An arginine stands on the helical face of spastin that this nanobody addresses, with greasy side chains beside it and acidic ones nearby. Spastin is a microtubule-severing enzyme. The structures and effects on binding described here are a model's estimates, and none has been measured.

The target sequence is MGSMEAERVRVFHKQAFEYISIALRIDEDEKAGQKEQAVEWYKKGIEELEKGIAVIVTGQGEQCERARRLQAKMMTNLVMAKDRLQLLE

The starting nanobody is QVQLQESGGGLVQAGGSLRLSCAASGIIFSRYDVAWYRQTPGKQRERIAIILKKRRAKYVDSVKGRFTISRDDAKNTMYLQMNSLIPEDTAVYYCNLQLWVNFDLTHFWGRGTQVTVSS

Co-folded model of the target and the binder:
């Protein structure tokens, strides 16, 4: 059974993806005077990224390996999200 | 094939000015955030100015008020106007494009241009 922890990572990643995608769309909108809304969506995404990165995945097998690779990608995205948030605030 | 080319670097006396340009090809330039970085030997490359797409420019304290980043999307070119130069500004300057979509980060870097400020 793919680790319960691997599934938790995938759930946190999906949540972070949804929130960050919303924030990025606001940032790309030419007419956006909605900087504060983007900031709030980035904050929500950052919370989910941090939760996913904190999951300890120790199982073996392809699903666990994929989850650990996903955590590495989430770390890169966390750095980007925090940098973007700082530039907007 | 994406290419970035910096120009405008060189030797200048302290108190002088330079204007750096970075021309881009092979991309839809208007979709990218644009930035200038600089690097001295033995140190990490540091971002000194950035424009997040259509938002206001942001600067590090050491260059604020002296340097101005700008972009001309019609020409696929970004610029760095550097005024009141001091010897501490001596570095290799790199232009940078970045695009962050769908959890994917794409970076492109120029080859760099040397700026040397003599006292």
């Amino acid at each position: 059974m793919g680790s319960m922890e691997a599934e938790r990572v995938r759930v946190f990643h999906k949540q972070a993806f949804e929130y960050i995608s919303i924030a990025l769309r606001i940032d790309e909108d030419e007419k956006a005077g909605q900087k504060e809304q983007a900031v709030e969506w980035y904050k929500k995404g950052i919370e989910e990224l941090e939760k996913g990165i904190a999951v300890i995945v120790t199982g073996q097998g392809e699903q666990c390996e994929r989850a650990r690779r996903l955590q590495a990608k989430m770390m890169t995205n966390l750095v980007m999200a925090k940098d973007r948030l700082q530039l907007l605030e | 094939q994406v290419q970035l080319q910096e120009s405008g670097g060189g030797l200048v006396q302290a108190g002088g000015s330079l204007r750096l340009s970075c021309a881009a090809s092979g991309i839809i330039f208007s979709r990218y955030d644009v930035a200038w970085y600089r690097q001295t030997p033995g140190k990490q490359r540091e971002r000194i100015a950035i424009i997040l797409k259509k938002r206001r420019a942001k600067y590090v304290d050491s260059v604020k008020g002296r340097f101005t980043i700008s972009r001309d999307d019609a020409k696929n070119t970004m610029y760095l106007q550097m005024n009141s130069l001091i010897p501490e500004d001596t570095a290799v300057y790199y232009c940078n494009l970045q695009l962050w979509v769908n959890f994917d980060l794409t970076h492109f870097w120029g080859r760099g241009t040397q700026v040397t400020v003599s006292s």

Residues are numbered sequentially along each chain, without an antibody numbering scheme. Every substitution is in the nanobody, and each variant is compared with the template, the best design up to that point.

## Variant 1

R55H in CDR2 and W100Y in CDR3 seem to hurt predicted binding. Histidine gives up the arginine's salt bridge to target D27. Tyrosine keeps the tryptophan's packing on target L24, M80 and R84 but no longer reaches I20, Y42, N77 or A81. Either loss could contribute.

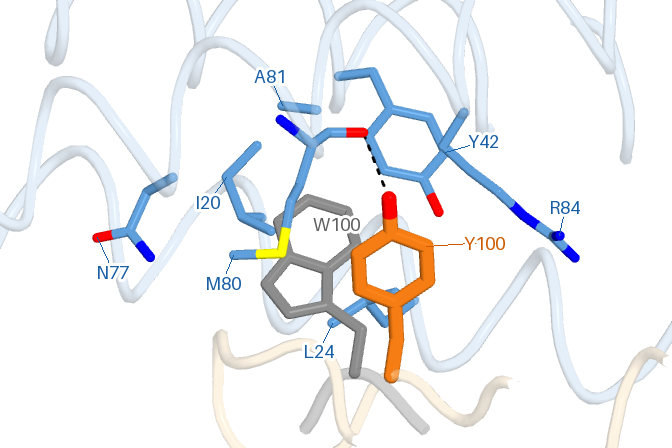
W100Y is shown with the old side chain in gray, the new one in orange and target residues, including L24, M80 and R84, in blue. Throughout, dashed lines are the polar contacts of just the one model drawn; the text goes by what most predictions agree on, which may be fewer bonds.

## Variant 2

With V101I and F103N in CDR3, predicted binding deteriorates. V101 only grazes the target, whereas F103 lies against spastin's H13, A16, F17, I20 and L49. A polar amide may suit that largely hydrophobic patch poorly, but the model cannot place this variant reliably.

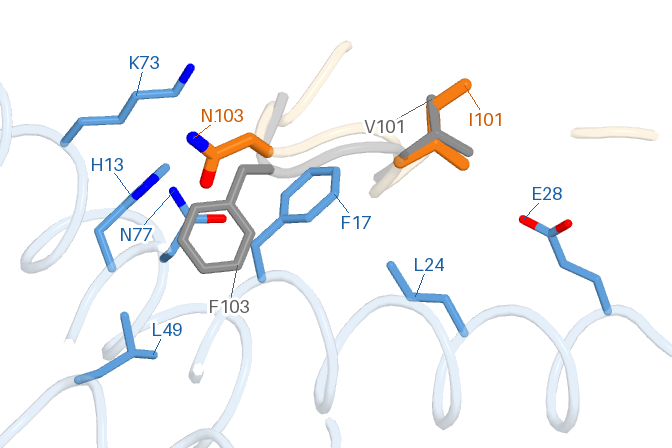
F103N and V101I are laid onto the template's pose near target H13, F17 and E28.

## Variant 3

The variant carrying L52F in CDR2 and D104N in CDR3 is expected to engage spastin far less strongly. In the template, L52 rests on target R84 and L87, and D104 pairs with target K73. Asparagine removes that charge pairing, though no dependable pose emerges to show which substitution matters.

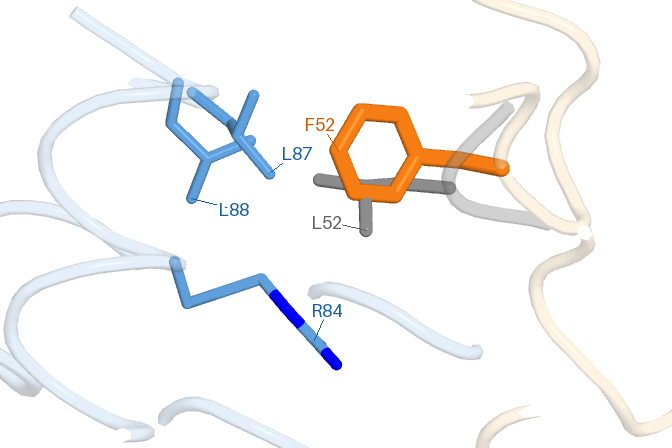
L52F is laid onto the template's pose beside target R84, L87 and L88.

## Variant 4

Upon D33E in CDR1 and L52F, the modelled complex forms far less readily, and its geometry is uncertain. Both original residues meet target R84, D33 through a salt bridge. Two larger side chains might crowd that arginine.

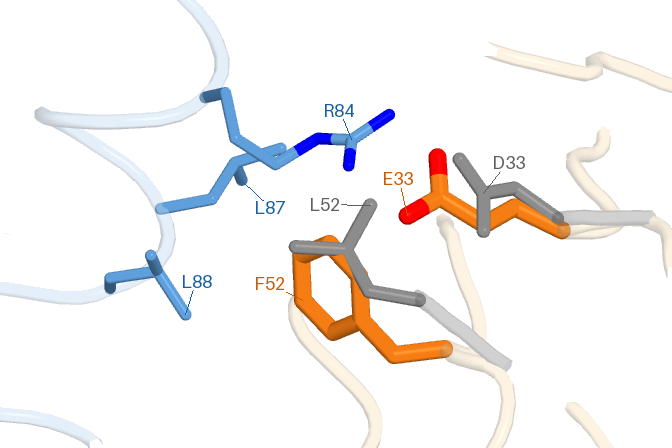
L52F and D33E are superimposed on the template's pose near target R84 and L87.

## Variant 5

R55K and W100I seem to do little to predicted binding, and the template stays. Lysine trades the salt bridge for a hydrogen bond to the backbone of target D27, while isoleucine still covers target L24, M80 and R84. The pose shifts and brings binder F103 onto target S21 and L24, perhaps compensating for the missing indole.

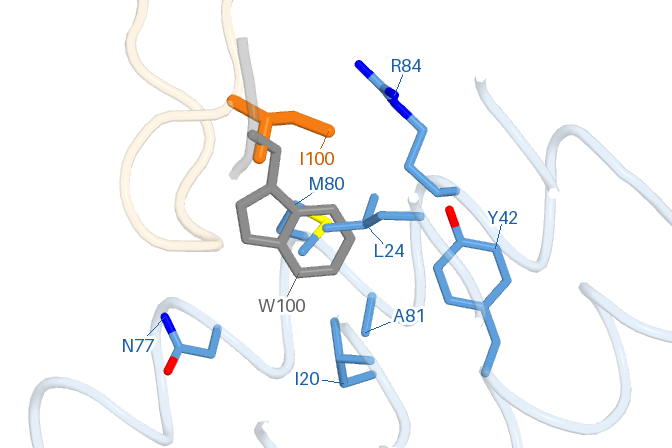
W100I is shown among target L24, M80 and R84.

## Variant 6

With D33Q and W100N, predicted binding deteriorates sharply. The first substitution removes the charge facing target R84, and the second replaces a broad hydrophobic ring system with a small amide. Both are plausible costs, but there is no trustworthy pose to inspect.

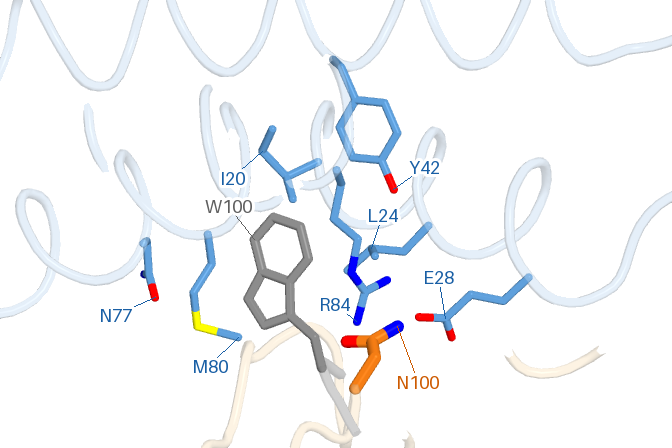
W100N is shown with target I20, L24, M80 and R84.

## Variant 7

The L52Q and F103Y variant is expected to engage spastin less strongly. Glutamine keeps target L87 but leaves R84. Tyrosine retains only target F17 from the phenylalanine's patch, possibly because its hydroxyl is hard to bury there.

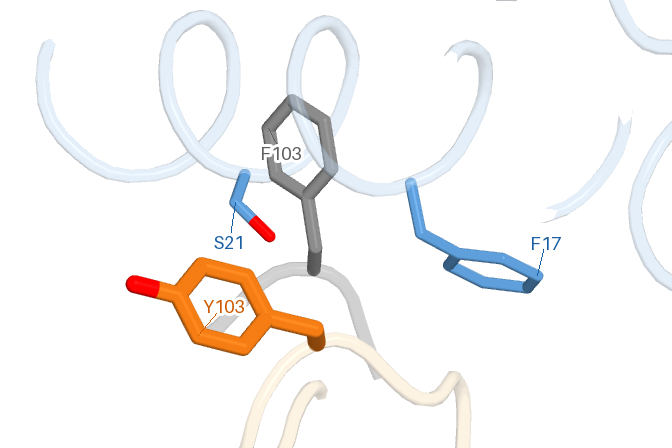
F103Y is shown near target F17 and S21, with the template laid onto the new pose.

## Variant 8

Upon F103G and L105P in CDR3, the modelled complex forms more readily, and this variant becomes the template. Glycine surrenders the aromatic packing and makes a backbone hydrogen bond to target S21. Proline keeps the leucine's contact with target M80, adds N77 and bonds through its backbone to K73.

The pose shifts, letting the nanobody's framework Y37 bond to target D83 and its H107 rest on target T76. A flexible glycine near a rigid proline may reshape the loop favorably enough to outweigh the lost ring.

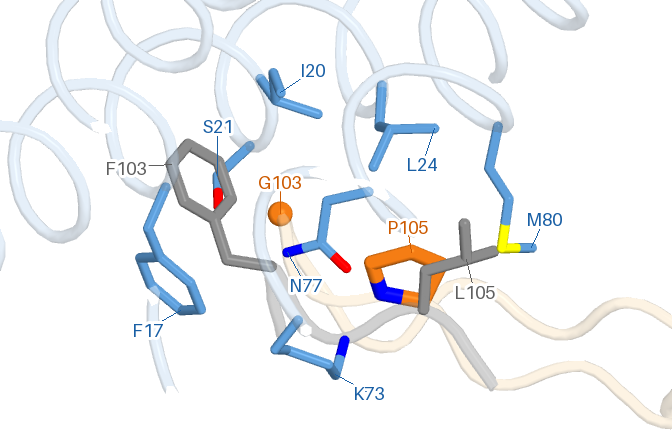
F103G and L105P are shown near target S21, K73, N77 and M80, with the previous template laid onto the new pose.

## Variant 9

D104E and P105R seem to hurt predicted binding severely, leaving the pose unresolved. In the template, D104 touches target F17, pairs with K73 and bonds to N77, a network that a longer acid may not fit. Arginine also introduces charge where proline lies on target M80.

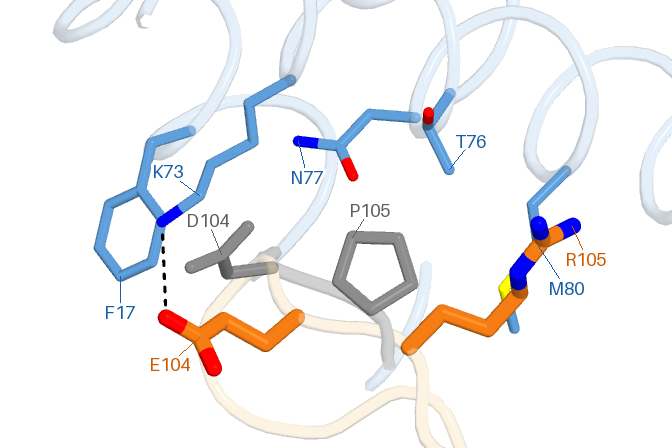
P105R and D104E are shown with target K73, N77 and M80.

## Variant 10

With R55G and P105F, predicted binding improves, and both are carried forward. Glycine abandons salt bridges to target D27 and E30 but also removes a positive charge close to R84. Phenylalanine keeps target N77 and M80 and extends to L24 as the pose shifts again. Better hydrophobic cover and less repulsion may both help.

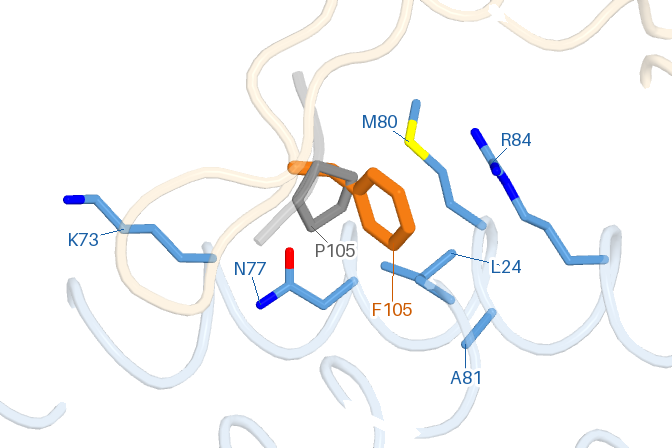
P105F is shown among target L24, N77 and M80.

## Variant 11

The variant with F105S and H107K in CDR3 is expected to engage spastin far less strongly. Serine bonds to target N77 and still touches M80, but loses L24. Lysine leaves the histidine's seat on target T76 and M80 and merely brushes V79. The extra hydrogen bond apparently cannot make up for the lost packing.

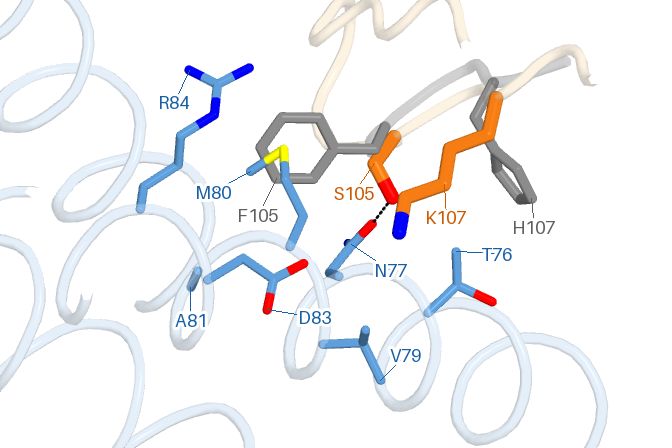
F105S and H107K are shown with target T76, N77, V79 and M80.

## Variant 12

Upon L52Y and K58R in CDR2, the modelled complex forms more readily, giving a new template. L52 has by now moved onto target E28, and tyrosine keeps that contact while adding packing and a hydrogen bond to D27. Arginine preserves the lysine's salt bridge to target D27 and contact with L87, then adds the D27 backbone and L88, despite approaching positively charged K35. Both side chains combine a broad surface with hydrogen-bond donors, which plausibly suits this acidic edge.

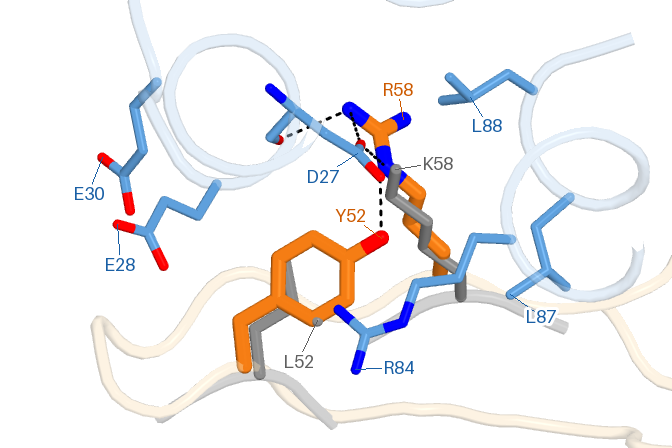
K58R and L52Y are shown beside target D27, E28, L87 and L88.

## Variant 13

V34A in CDR1 and Q98E in CDR3 seem to hurt predicted binding. Position 34 makes no lasting target contact either way. Glutamate stays on target M80 and turns the glutamine's hydrogen bond with R84 into a salt bridge, while framework R47 loses its bond to the backbone of target D83. The contacts offer no clear explanation for the decline.

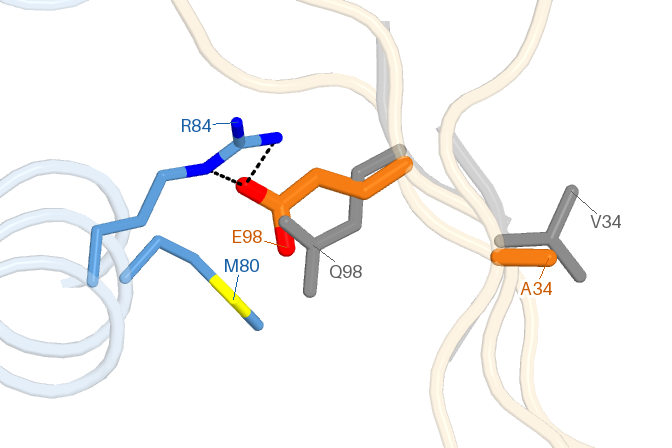
Q98E and V34A are shown with target M80 and R84.

## Variant 14

With Q98E and W100Y, predicted binding is essentially unchanged, and the template stays. The salt bridge to target R84 appears again without a net gain. W100 now lies on target F17, I20 and L24, and tyrosine covers these too, although it drops N77 and the hydrogen bond to S21.

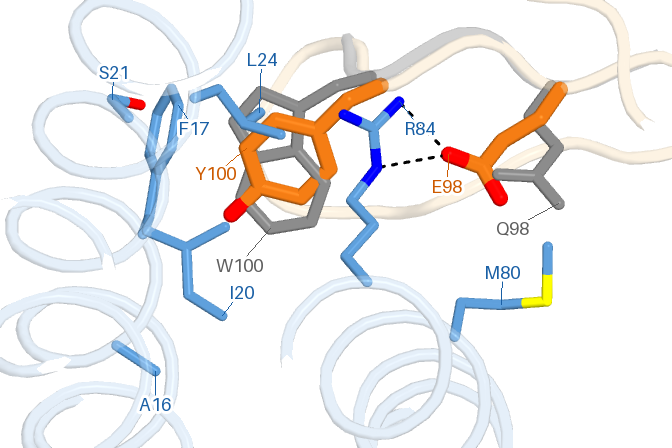
W100Y and Q98E are shown with target F17, I20, L24 and R84.

## Variant 15

The variant with V34A and the CDR3 substitution N102D is expected to engage spastin about as strongly, and neither is kept. Position 34 remains away from the target, and either residue at 102 only skims target H13 and F17. This tolerance suggests that V34A alone does not account for the decline in variant 13.

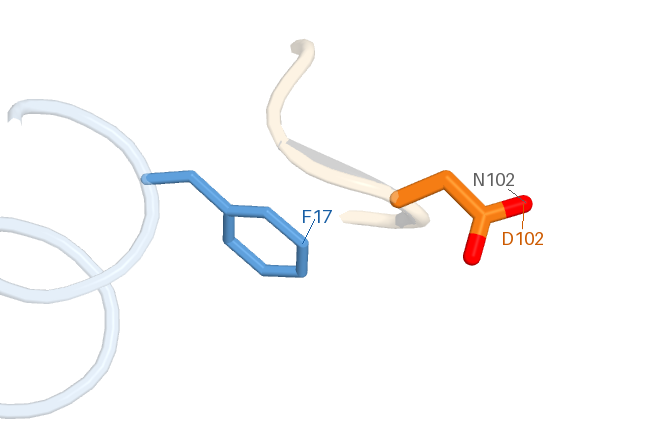
N102D is shown near target F17.

## Variant 16

Upon W100Y and N102D, the modelled complex forms about as readily, so the template is retained. Tyrosine again covers target F17, I20 and L24, and aspartate stays peripheral. In this pose, the tryptophan's bond to target S21 appears dispensable.

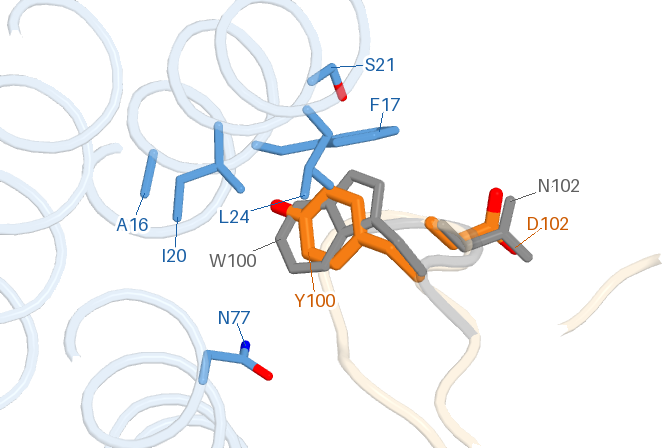
W100Y and N102D are shown with target F17, I20, S21 and L24.

## Variant 17

D33E and G103R seem to hurt predicted binding greatly. Glutamate keeps the salt bridge to target R84 but loses the aspartate's packing on it. Arginine keeps the glycine's backbone bonds to target H13 and N77 and adds packing on H13 and F17. Farther away, binder K53 loses its salt bridge to target E28 and binder R56 its bond to the target D27 backbone, so the larger residues may unsettle the fit of CDR2.

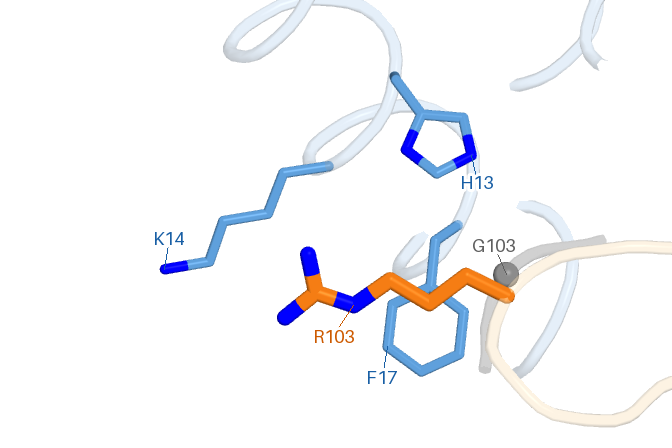
G103R is shown beside target H13, K14 and F17.

## Variant 18

With Q98E and F105V, predicted binding deteriorates. Glutamate once more pairs with target R84. Valine keeps target N77 and M80 and gains K73 and T76, but does not reach L24 or R84 as phenylalanine does. The smaller side chain is a plausible cause, though Q98E may share responsibility.

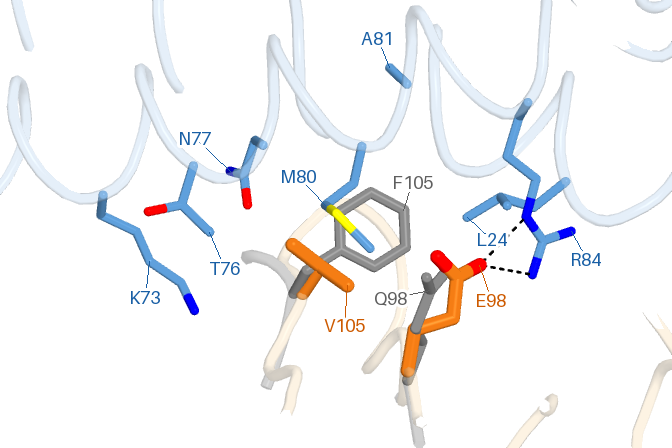
F105V and Q98E are shown among target L24, N77, M80 and R84.

## What spastin asks of a binder

The best design is variant 12, which is predicted to bind far better than the starting nanobody and has a confidently modelled interface. It carries L52Y, R55G, K58R, F103G and L105F.

Its sequence is QVQLQESGGGLVQAGGSLRLSCAASGIIFSRYDVAWYRQTPGKQRERIAIIYKKGRARYVDSVKGRFTISRDDAKNTMYLQMNSLIPEDTAVYYCNLQLWVNGDFTHFWGRGTQVTVSS

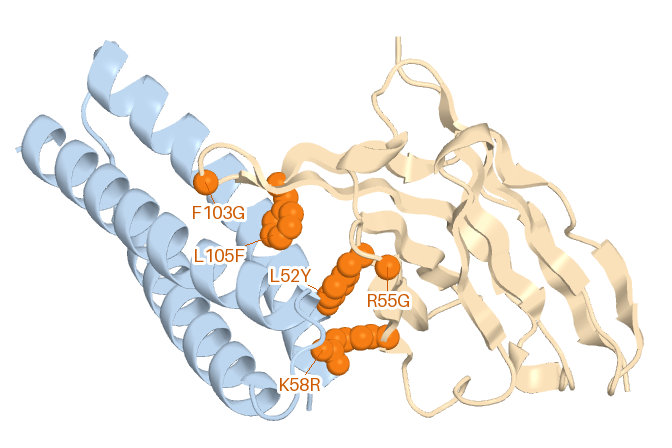
The whole final complex shows spastin in pale blue and the nanobody in pale orange, with side chains that differ from the start as orange spheres.

The predictions favor aromatic cover of the helical face, with tryptophan or tyrosine at binder position 100 over target F17, I20 and L24, and phenylalanine at 105 across target L24, M80 and R84. Between them, G103 and D104 hydrogen-bond to target H13 and N77, and nearby H107 rests on target M80.

Around the target's R84, the favored binder residues are a short acid at 33 and a neutral glutamine at 98. Its acidic D27 and E28 are met by donors and positive charges from binder Y52, K53, K54, R56 and R58, while framework Y37 and R47 hold target D83.

The predictions argue against replacing D33 or D104, even conservatively, against small polar residues at 100 or 105, and against asparagine, tyrosine or arginine at 103. Phenylalanine at 52 also fares badly, though it is tried only in the starting design. Because every substitution comes with a partner, these preferences are inferences, and they can change when the pose shifts.